# Mutating an antibody against an ABM domain-containing protein

The antibody Fv studied here covers a surface of an ABM domain-containing protein where helices meet strands. The strands offer hydrophobic side chains and exposed backbone, while the helices carry a mixture of charged, polar and nonpolar groups.

Target sequence: MSLTVMITYTGKEDHAKQFMEEMIEQGIVNKIRAQEGNERYEYYLPVEDQHSILLIDRWKNQSALDIHHQSDMMKQIAILRKKYQLSMKVETFATD

Starting antibody: VH: QVQLQQSGPRLVRPSQTLSLTCAISGDSVTNMEMLWSWIRQSPSRGLEWLGRTKYTTEWKNDYAVSVKSRITVNPDTSRNQFTLQLNSVTPEDTALYYCARSPLYDLALDNVFEYWGQGTLVTVSS VL: QSALTQPASVSGSPGQSITISCTGTSSDVGSDDFVSWYQQHPDKAPKVLLYEDDMRASGVSSRFSGSKSGNTASLTISGLQAEDQADYHCSSYAGPSAVVFGGGTKLTVL

Predicted complex (target, then binder):
């Protein structure tokens, strides 16, 4: 059963976009996409909210997601999120 | 408003099982974005995290090494609650027991317990 | 996991500033992981004050601030008030699926 995690990052000015750009520049996005069981890790720009970005993060099962959540990359992501002072809204969906 | 309401006996004999219940209102124990924990407090040890349960596609539990061989945390979706079972108790298990909720996906934040139950003082003695 | 070291007690007068330390190791407080701080009044459950080392929880006064340097996190309370008299606890990540707390600090407001 796959898991899709949708995360909305919101901040002041362009901080959410800057966070995304640094995630890409540091190669963190590519490392996540290379993890066993990652099926999707893509950012989207909301049309009507200039201060937010949406992440769609999909994993083939709970075990794959749990391994990702225990990785050192999660520490790097948390540090970047704090650097840009972003809030998070997280929604998780399970699909057969 | 999220509220955690605890219940269970206050006196347990040595070698028996300590069992406590945490009833949840304002949220679901199956909330895939949350962790549900038991924490205890004693004068000699202070606050001590014991373990947690979470739900996504299945239930997964994590337990502190110090109690891992004796602890079980059991969710009950029909009653929207979760229970602590601690087997083979000794007087060193005498403590004030709390249930608590923390977020899952702000992952450096699983030590951020925003909601706590009222506490249940459990005494282990003969 | 290792316990975090806090002073057993601190005291201050109304209007003063006080600082409570929380000392761990390079693998918990000194790592890239975050420290949280809790206030606990007598006969009450703990209440989160700070998370991510220095971020205030909702509704927490700006008189509460946090910092971290090396293996030591600090909680500073400025403009001390009588209602600040309580126990204060720090917590940190101590490895995969593990949370540790400090021993707690009793703050007395004289």

All structures and binding outcomes here are computed, not measured. Residues are numbered sequentially along each chain, rather than by an antibody scheme, and antibody residues are labelled heavy or light. Each mutant is built on and compared with the baseline, the best design so far.

## 1. Heavy Tyr105Trp and light Phe34Gln

Heavy Tyr105, in CDR-H3, rests against target Val5, His69 and Val90. Light Phe34, in CDR-L1, lies on target Ala78 and Lys82. The mutant is predicted to be a worse binder than the baseline and is dropped.

The tryptophan additionally reaches target Ile7, Leu65 and Met88, but the glutamine only grazes Ala78. Losing aromatic packing on the helix may outweigh the gain, though neither mutation is tested alone.

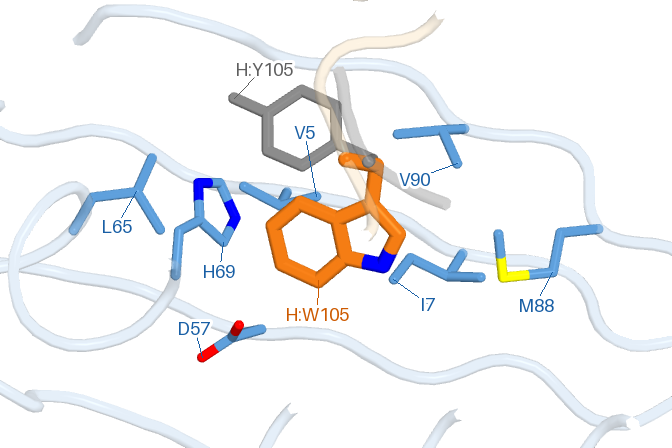
Heavy Tyr105Trp, with the old side chain gray, the new one orange, and target residues including Val5, His69 and Val90 blue. Dashes in these pictures mark polar contacts in a single prediction; the text follows the consensus of the predictions, so the two can differ.

## 2. Heavy Met32Arg and light Met55Glu

Heavy Met32, in CDR-H1, contacts target Thr92, while light Met55, in CDR-L2, just brushes target Lys82. Following these mutations, the target is expected to be bound better, and both enter the baseline.

The arginine keeps the Thr92 contact, and the glutamate forms a salt bridge with Lys82. Turning a marginal contact into a charge pair is a plausible reason, although the arginine may contribute.

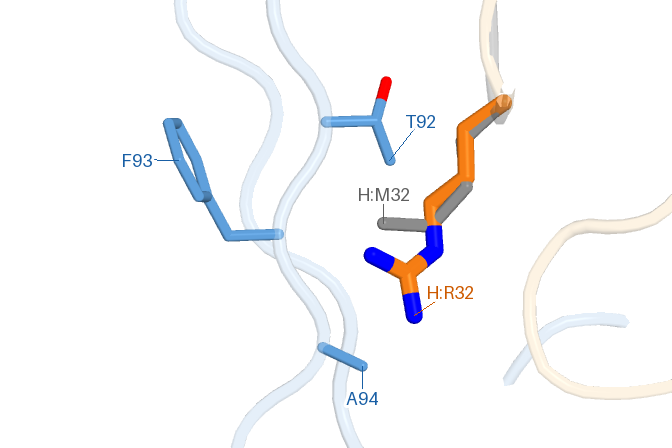
Heavy Met32Arg beside target Thr92, Phe93 and Ala94.

## 3. Light Gly30Glu and light Gly95Lys

Neither glycine, in CDR-L1 and CDR-L3 respectively, makes lasting contact with the target. The mutant's modelled engagement likely intensifies, so both mutations are carried forward.

Light Glu30 pairs with target Lys75 despite sitting near the like-charged target Asp72. Light Asp32 also gains a bridge to Lys75 while leaving target Ile79. Added acidity around this lysine may explain the gain. Light Lys95 finds no stable partner, but an indirect effect remains possible.

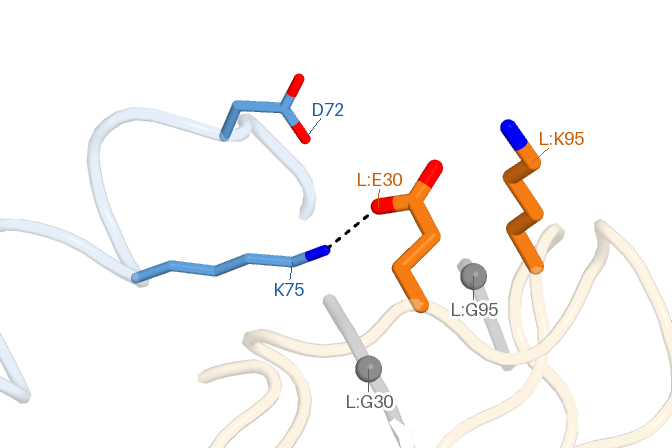
Light Gly30Glu and Gly95Lys with target Asp72 and Lys75, the old antibody overlaid on the new pose.

## 4. Heavy Arg32Tyr and heavy Asp106Tyr

Heavy Arg32 leans on target Thr92. Heavy Asp106, in CDR-H3, touches target Met74 here, and bridges to target Arg81 in the starting model. The pair appears highly detrimental to predicted binding and is rejected.

Heavy Tyr32 spreads over target Thr92, Phe93 and Ala94. Heavy Tyr106 meets target Ile7, Met74 and Met88 and hydrogen-bonds to Tyr9. However, heavy Thr57 loses its hydrogen bonds to target Gln62, suggesting that accommodating the rings disturbs polar contacts elsewhere.

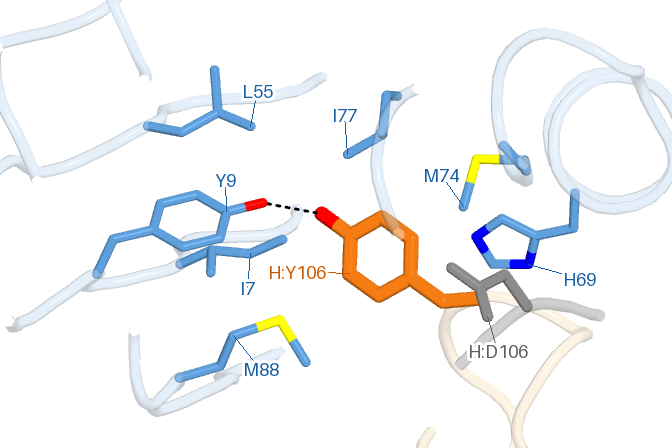
Heavy Asp106Tyr among target Ile7, Tyr9, Met74 and Met88.

## 5. Light Phe34Tyr

Light Phe34 covers target Ala78, Ile79 and Lys82 in this baseline. After the mutation, the antibody is predicted to bind far more loosely, so phenylalanine stays.

The tyrosine keeps Ala78 and Lys82 but loses Ile79. Its hydroxyl may be costly to bury against this largely nonpolar patch, consistent with the result for polar glutamine in mutant 1.

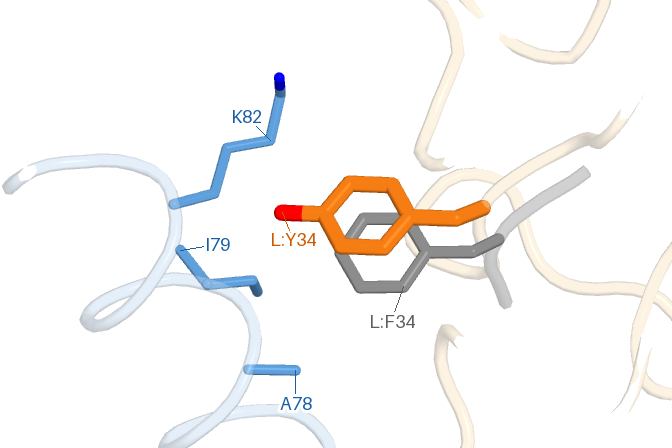
Light Phe34Tyr against target Ala78, Ile79 and Lys82.

## 6. Heavy Thr56Leu and heavy Glu58Thr

In CDR-H2, heavy Thr56 sits against target Leu3 and Gln62, and the backbone of heavy Glu58 hydrogen-bonds to that glutamine. The mutant is computed to be a far worse binder than the baseline and is discarded.

The leucine touches target Gln62 and Leu65, while heavy Thr58 loses the hydrogen bond and scarcely reaches Gln62. A beta-branched threonine might reshape the loop, but this pair alone cannot assign the blame.

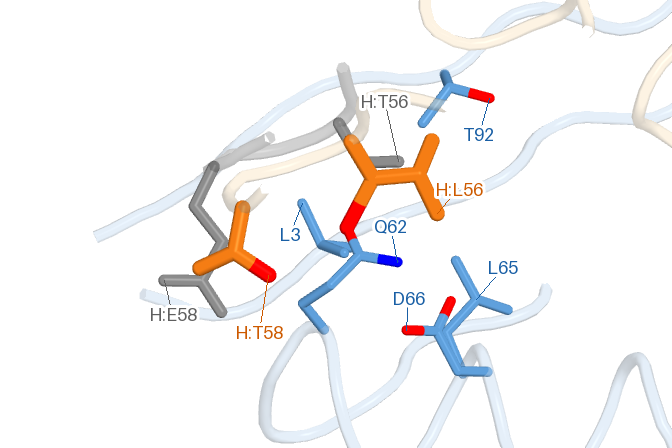
Heavy Thr56Leu and Glu58Thr near target Leu3, Gln62 and Leu65.

## 7. Heavy Arg32Met and light Glu55Met

These reversions replace heavy Arg32, on target Thr92, and light Glu55, paired with target Lys82. Following them, the target is expected to be bound worse, and the baseline stands.

Heavy Met32 still touches Thr92, but light Met55 has no lasting contact. This mirrors mutant 2 and again suggests that the salt bridge matters.

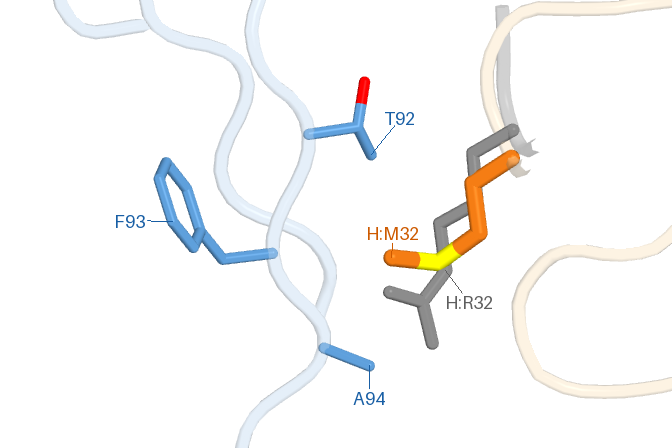
Heavy Arg32Met beside target Thr92, Phe93 and Ala94.

## 8. Heavy Thr57Ala and heavy Asp106Ile

Heavy Thr57 contacts target Met1 and Leu3 and hydrogen-bonds to Gln62 through both backbone and side chain. Heavy Asp106 touches target Met74. The mutant's modelled engagement likely fades sharply, and neither mutation is kept.

Alanine retains the packing and backbone bond but has no hydroxyl to offer Gln62. Isoleucine lies against target His69 and Met74. The lost hydrogen bond, the lost negative charge or both could be responsible.

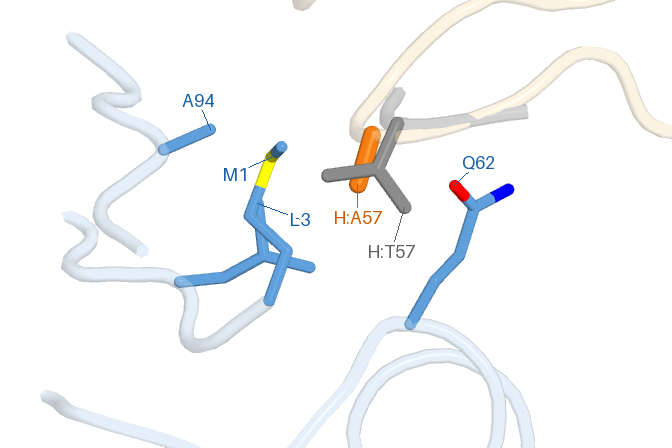
Heavy Thr57Ala with target Met1, Leu3 and Gln62.

## 9. Heavy Arg32Ala and light Glu55Met

The residues replaced are again the arginine on target Thr92 and the glutamate bridging to target Lys82. The combination appears strongly detrimental to computed binding and is set aside.

Alanine still touches Thr92, but the bridge disappears, and heavy Glu33 loses a hydrogen bond to Thr92. This design differs from mutant 7 only at heavy position 32, so its steeper decline suggests that a long side chain there supports the strand contacts.

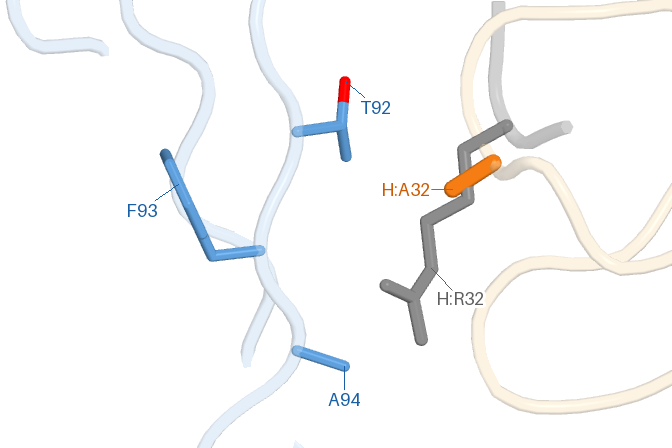
Heavy Arg32Ala beside target Thr92, Phe93 and Ala94.

## 10. Light Asp32Gln and light Glu52Trp

Light Asp32 pairs with target Lys75. Light Glu52, in CDR-L2, pairs with target Arg81 and lies along Lys82. After these mutations, the antibody is predicted to bind much more loosely, so both acids stay.

The glutamine makes no persistent contact, and the tryptophan rests on Arg81 and Lys82 without balancing their charge. Packing seems a poor substitute for salt bridges on this basic surface.

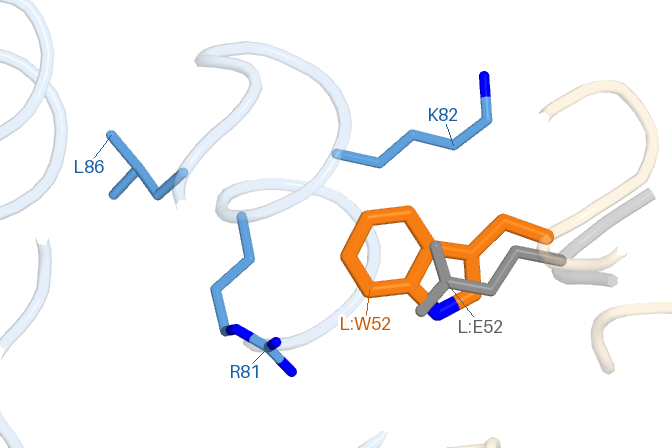
Light Glu52Trp near target Arg81, Lys82 and Leu86.

## 11. Heavy Thr56Leu

Heavy Thr56, against target Leu3 and Gln62, now changes alone. This mutant is predicted to be a better binder and becomes the baseline.

Leucine keeps the same neighbours, and its larger nonpolar surface probably suits Leu3. Heavy Tyr105 also gains contact with target Ile7 and Met74. The result implicates heavy Glu58Thr, at least alongside this leucine, in the decline of mutant 6.

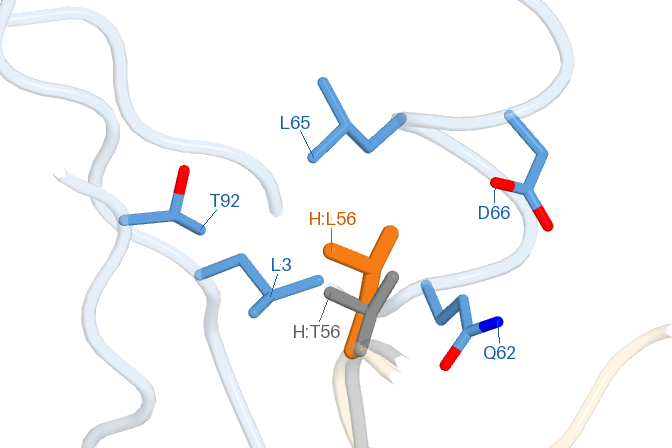
Heavy Thr56Leu near target Leu3, Gln62 and Leu65.

## 12. Heavy Arg32Val and heavy Glu33Met

Heavy Arg32 touches target Thr92, while heavy Glu33 hydrogen-bonds to that residue's backbone and rests on target Val90. Following these mutations, the target is expected to be bound far worse, and the baseline is unchanged.

Valine hardly reaches Thr92. Methionine keeps the Val90 contact but loses the hydrogen bond. Both changes plausibly loosen the hold of CDR-H1 on the strand.

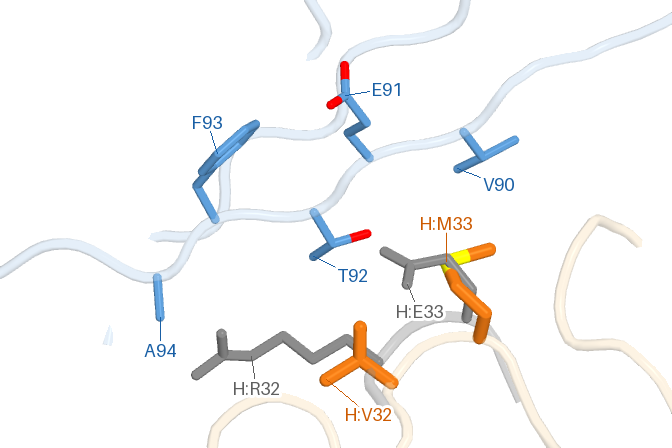
Heavy Glu33Met and Arg32Val along target Val90 to Ala94.

## 13. Heavy Leu107Thr and light Glu55Asp

Heavy Leu107, in CDR-H3, contacts target Gln70, and light Glu55 bridges to target Lys82. The mutant's modelled engagement likely remains steady, and it is not adopted.

Threonine only skims target His69, while aspartate preserves the bridge. Unless the effects cancel, the leucine contributes little, and charge matters more than length at light position 55.

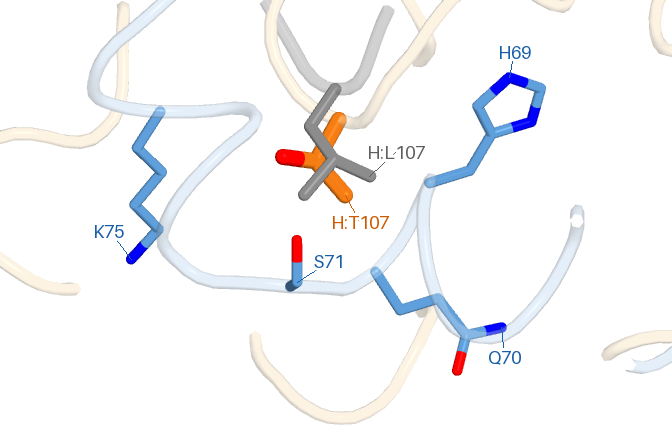
Heavy Leu107Thr near target His69, Gln70 and Ser71.

## 14. Heavy Tyr105His and light Glu30Asp

Heavy Tyr105 now nestles among target Val5, Ile7, His69, Met74, Met88 and Val90. Light Glu30 pairs with target Lys75, close to Asp72. Together the mutations appear inconsequential for predicted binding, so the baseline stays.

Histidine keeps Val5, His69 and Val90 and adds a hydrogen bond to target Thr92, perhaps offsetting its reduced packing. The shorter acid holds Lys75 and avoids Asp72, though light Asp32 loses its own bridge.

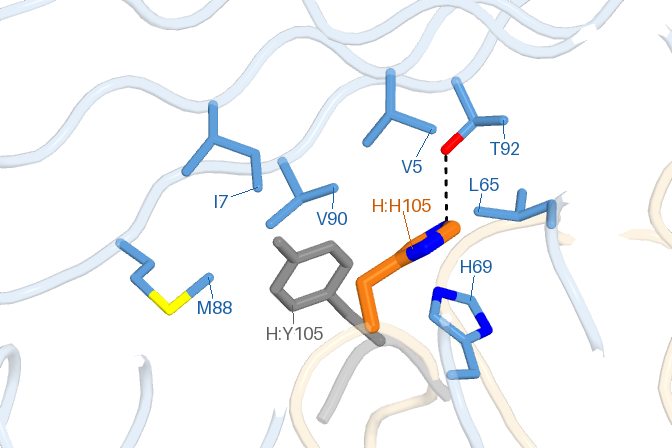
Heavy Tyr105His among target Val5, His69, Val90 and Thr92.

## 15. Heavy Leu109Val

Heavy Leu109, in CDR-H3, makes only glancing contact with target Met88. After the mutation, the modelled antibody likely binds as before, and leucine is retained.

Valine merely brushes target Arg81. This position seems too peripheral for a modest change in size to matter.

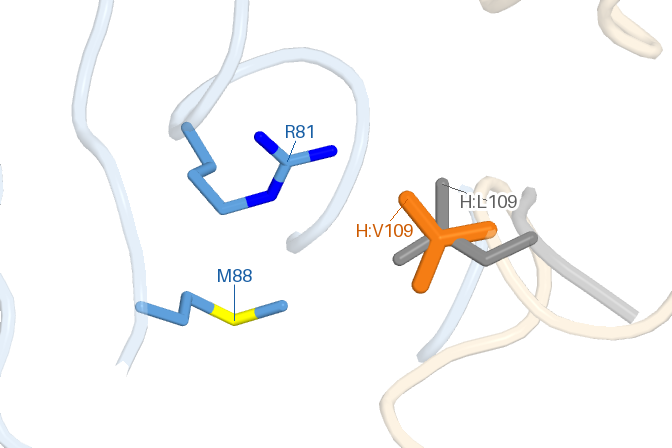
Heavy Leu109Val with target Arg81 and Met88.

## 16. Heavy Glu58Gly and heavy Leu107Val

Heavy Glu58 bonds to target Gln62 through its backbone, and heavy Leu107 lies against target Gln70. The mutant is computed to be a worse binder than the baseline and is dropped.

Glycine preserves the backbone bond and valine shifts to target Met74, so the contacts offer no clear explanation. Since heavy position 107 seems to tolerate threonine, added flexibility or lost charge at heavy position 58 is a reasonable suspect.

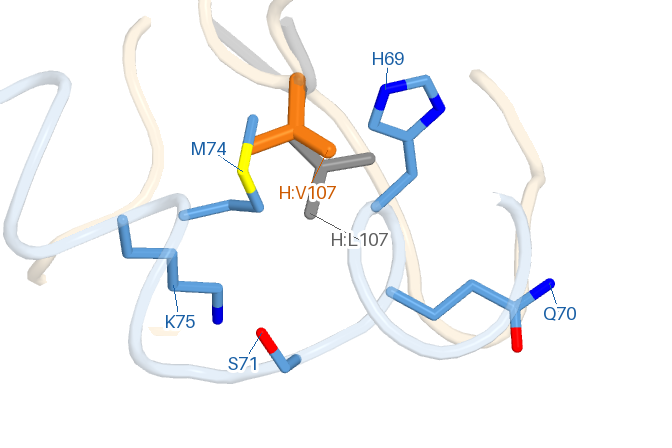
Heavy Leu107Val near target His69, Gln70 and Met74.

## The resulting design and what the target wants

Mutant 11 is the best design overall and is predicted to bind far better than the starting antibody. It carries heavy Met32Arg and Thr56Leu with light Gly30Glu, Met55Glu and Gly95Lys, and its interface is modelled with confidence.

Final antibody: VH: QVQLQQSGPRLVRPSQTLSLTCAISGDSVTNREMLWSWIRQSPSRGLEWLGRTKYLTEWKNDYAVSVKSRITVNPDTSRNQFTLQLNSVTPEDTALYYCARSPLYDLALDNVFEYWGQGTLVTVSS VL: QSALTQPASVSGSPGQSITISCTGTSSDVESDDFVSWYQQHPDKAPKVLLYEDDERASGVSSRFSGSKSGNTASLTISGLQAEDQADYHCSSYAKPSAVVFGGGTKLTVL

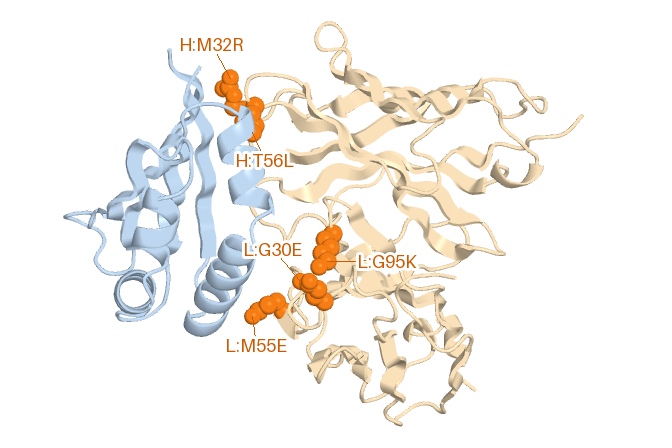
The final complex, with the target pale blue, the antibody pale orange, and side chains that differ from the start as orange spheres.

The predictions favor an acidic light chain facing the target's basic helical surface. Light positions 30, 32 and 33 meet target Lys75, light 52 meets Arg81, and light 54 and 55 meet Lys82. Either aspartate or glutamate seems acceptable at light 30 and 55. Amid these charges, light 34 does best as a nonpolar phenylalanine over target Ala78 and Ile79.

In the heavy chain, the predictions favor a long side chain at 32 and a hydrogen-bonding glutamate at 33 against target Thr92. They favor leucine at heavy 56, threonine at 57 and glutamate at 58 around target Leu3 and Gln62, with heavy Lys54 and Lys60, which no mutant probes, pairing with target Asp66. Heavy 105 suits tyrosine or histidine near target Val5, His69 and Val90, and heavy 106 is best left as aspartate beside target Arg81. Heavy 107 and 109 look more permissive.

The changes to avoid, on these predictions, are adding polarity at light 34, shortening heavy 32, and trading salt bridges or hydrogen bonds for bulk. Much of this evidence comes from paired mutations, but it repeatedly suggests that touching more of this target does not make up for losing a well-matched contact.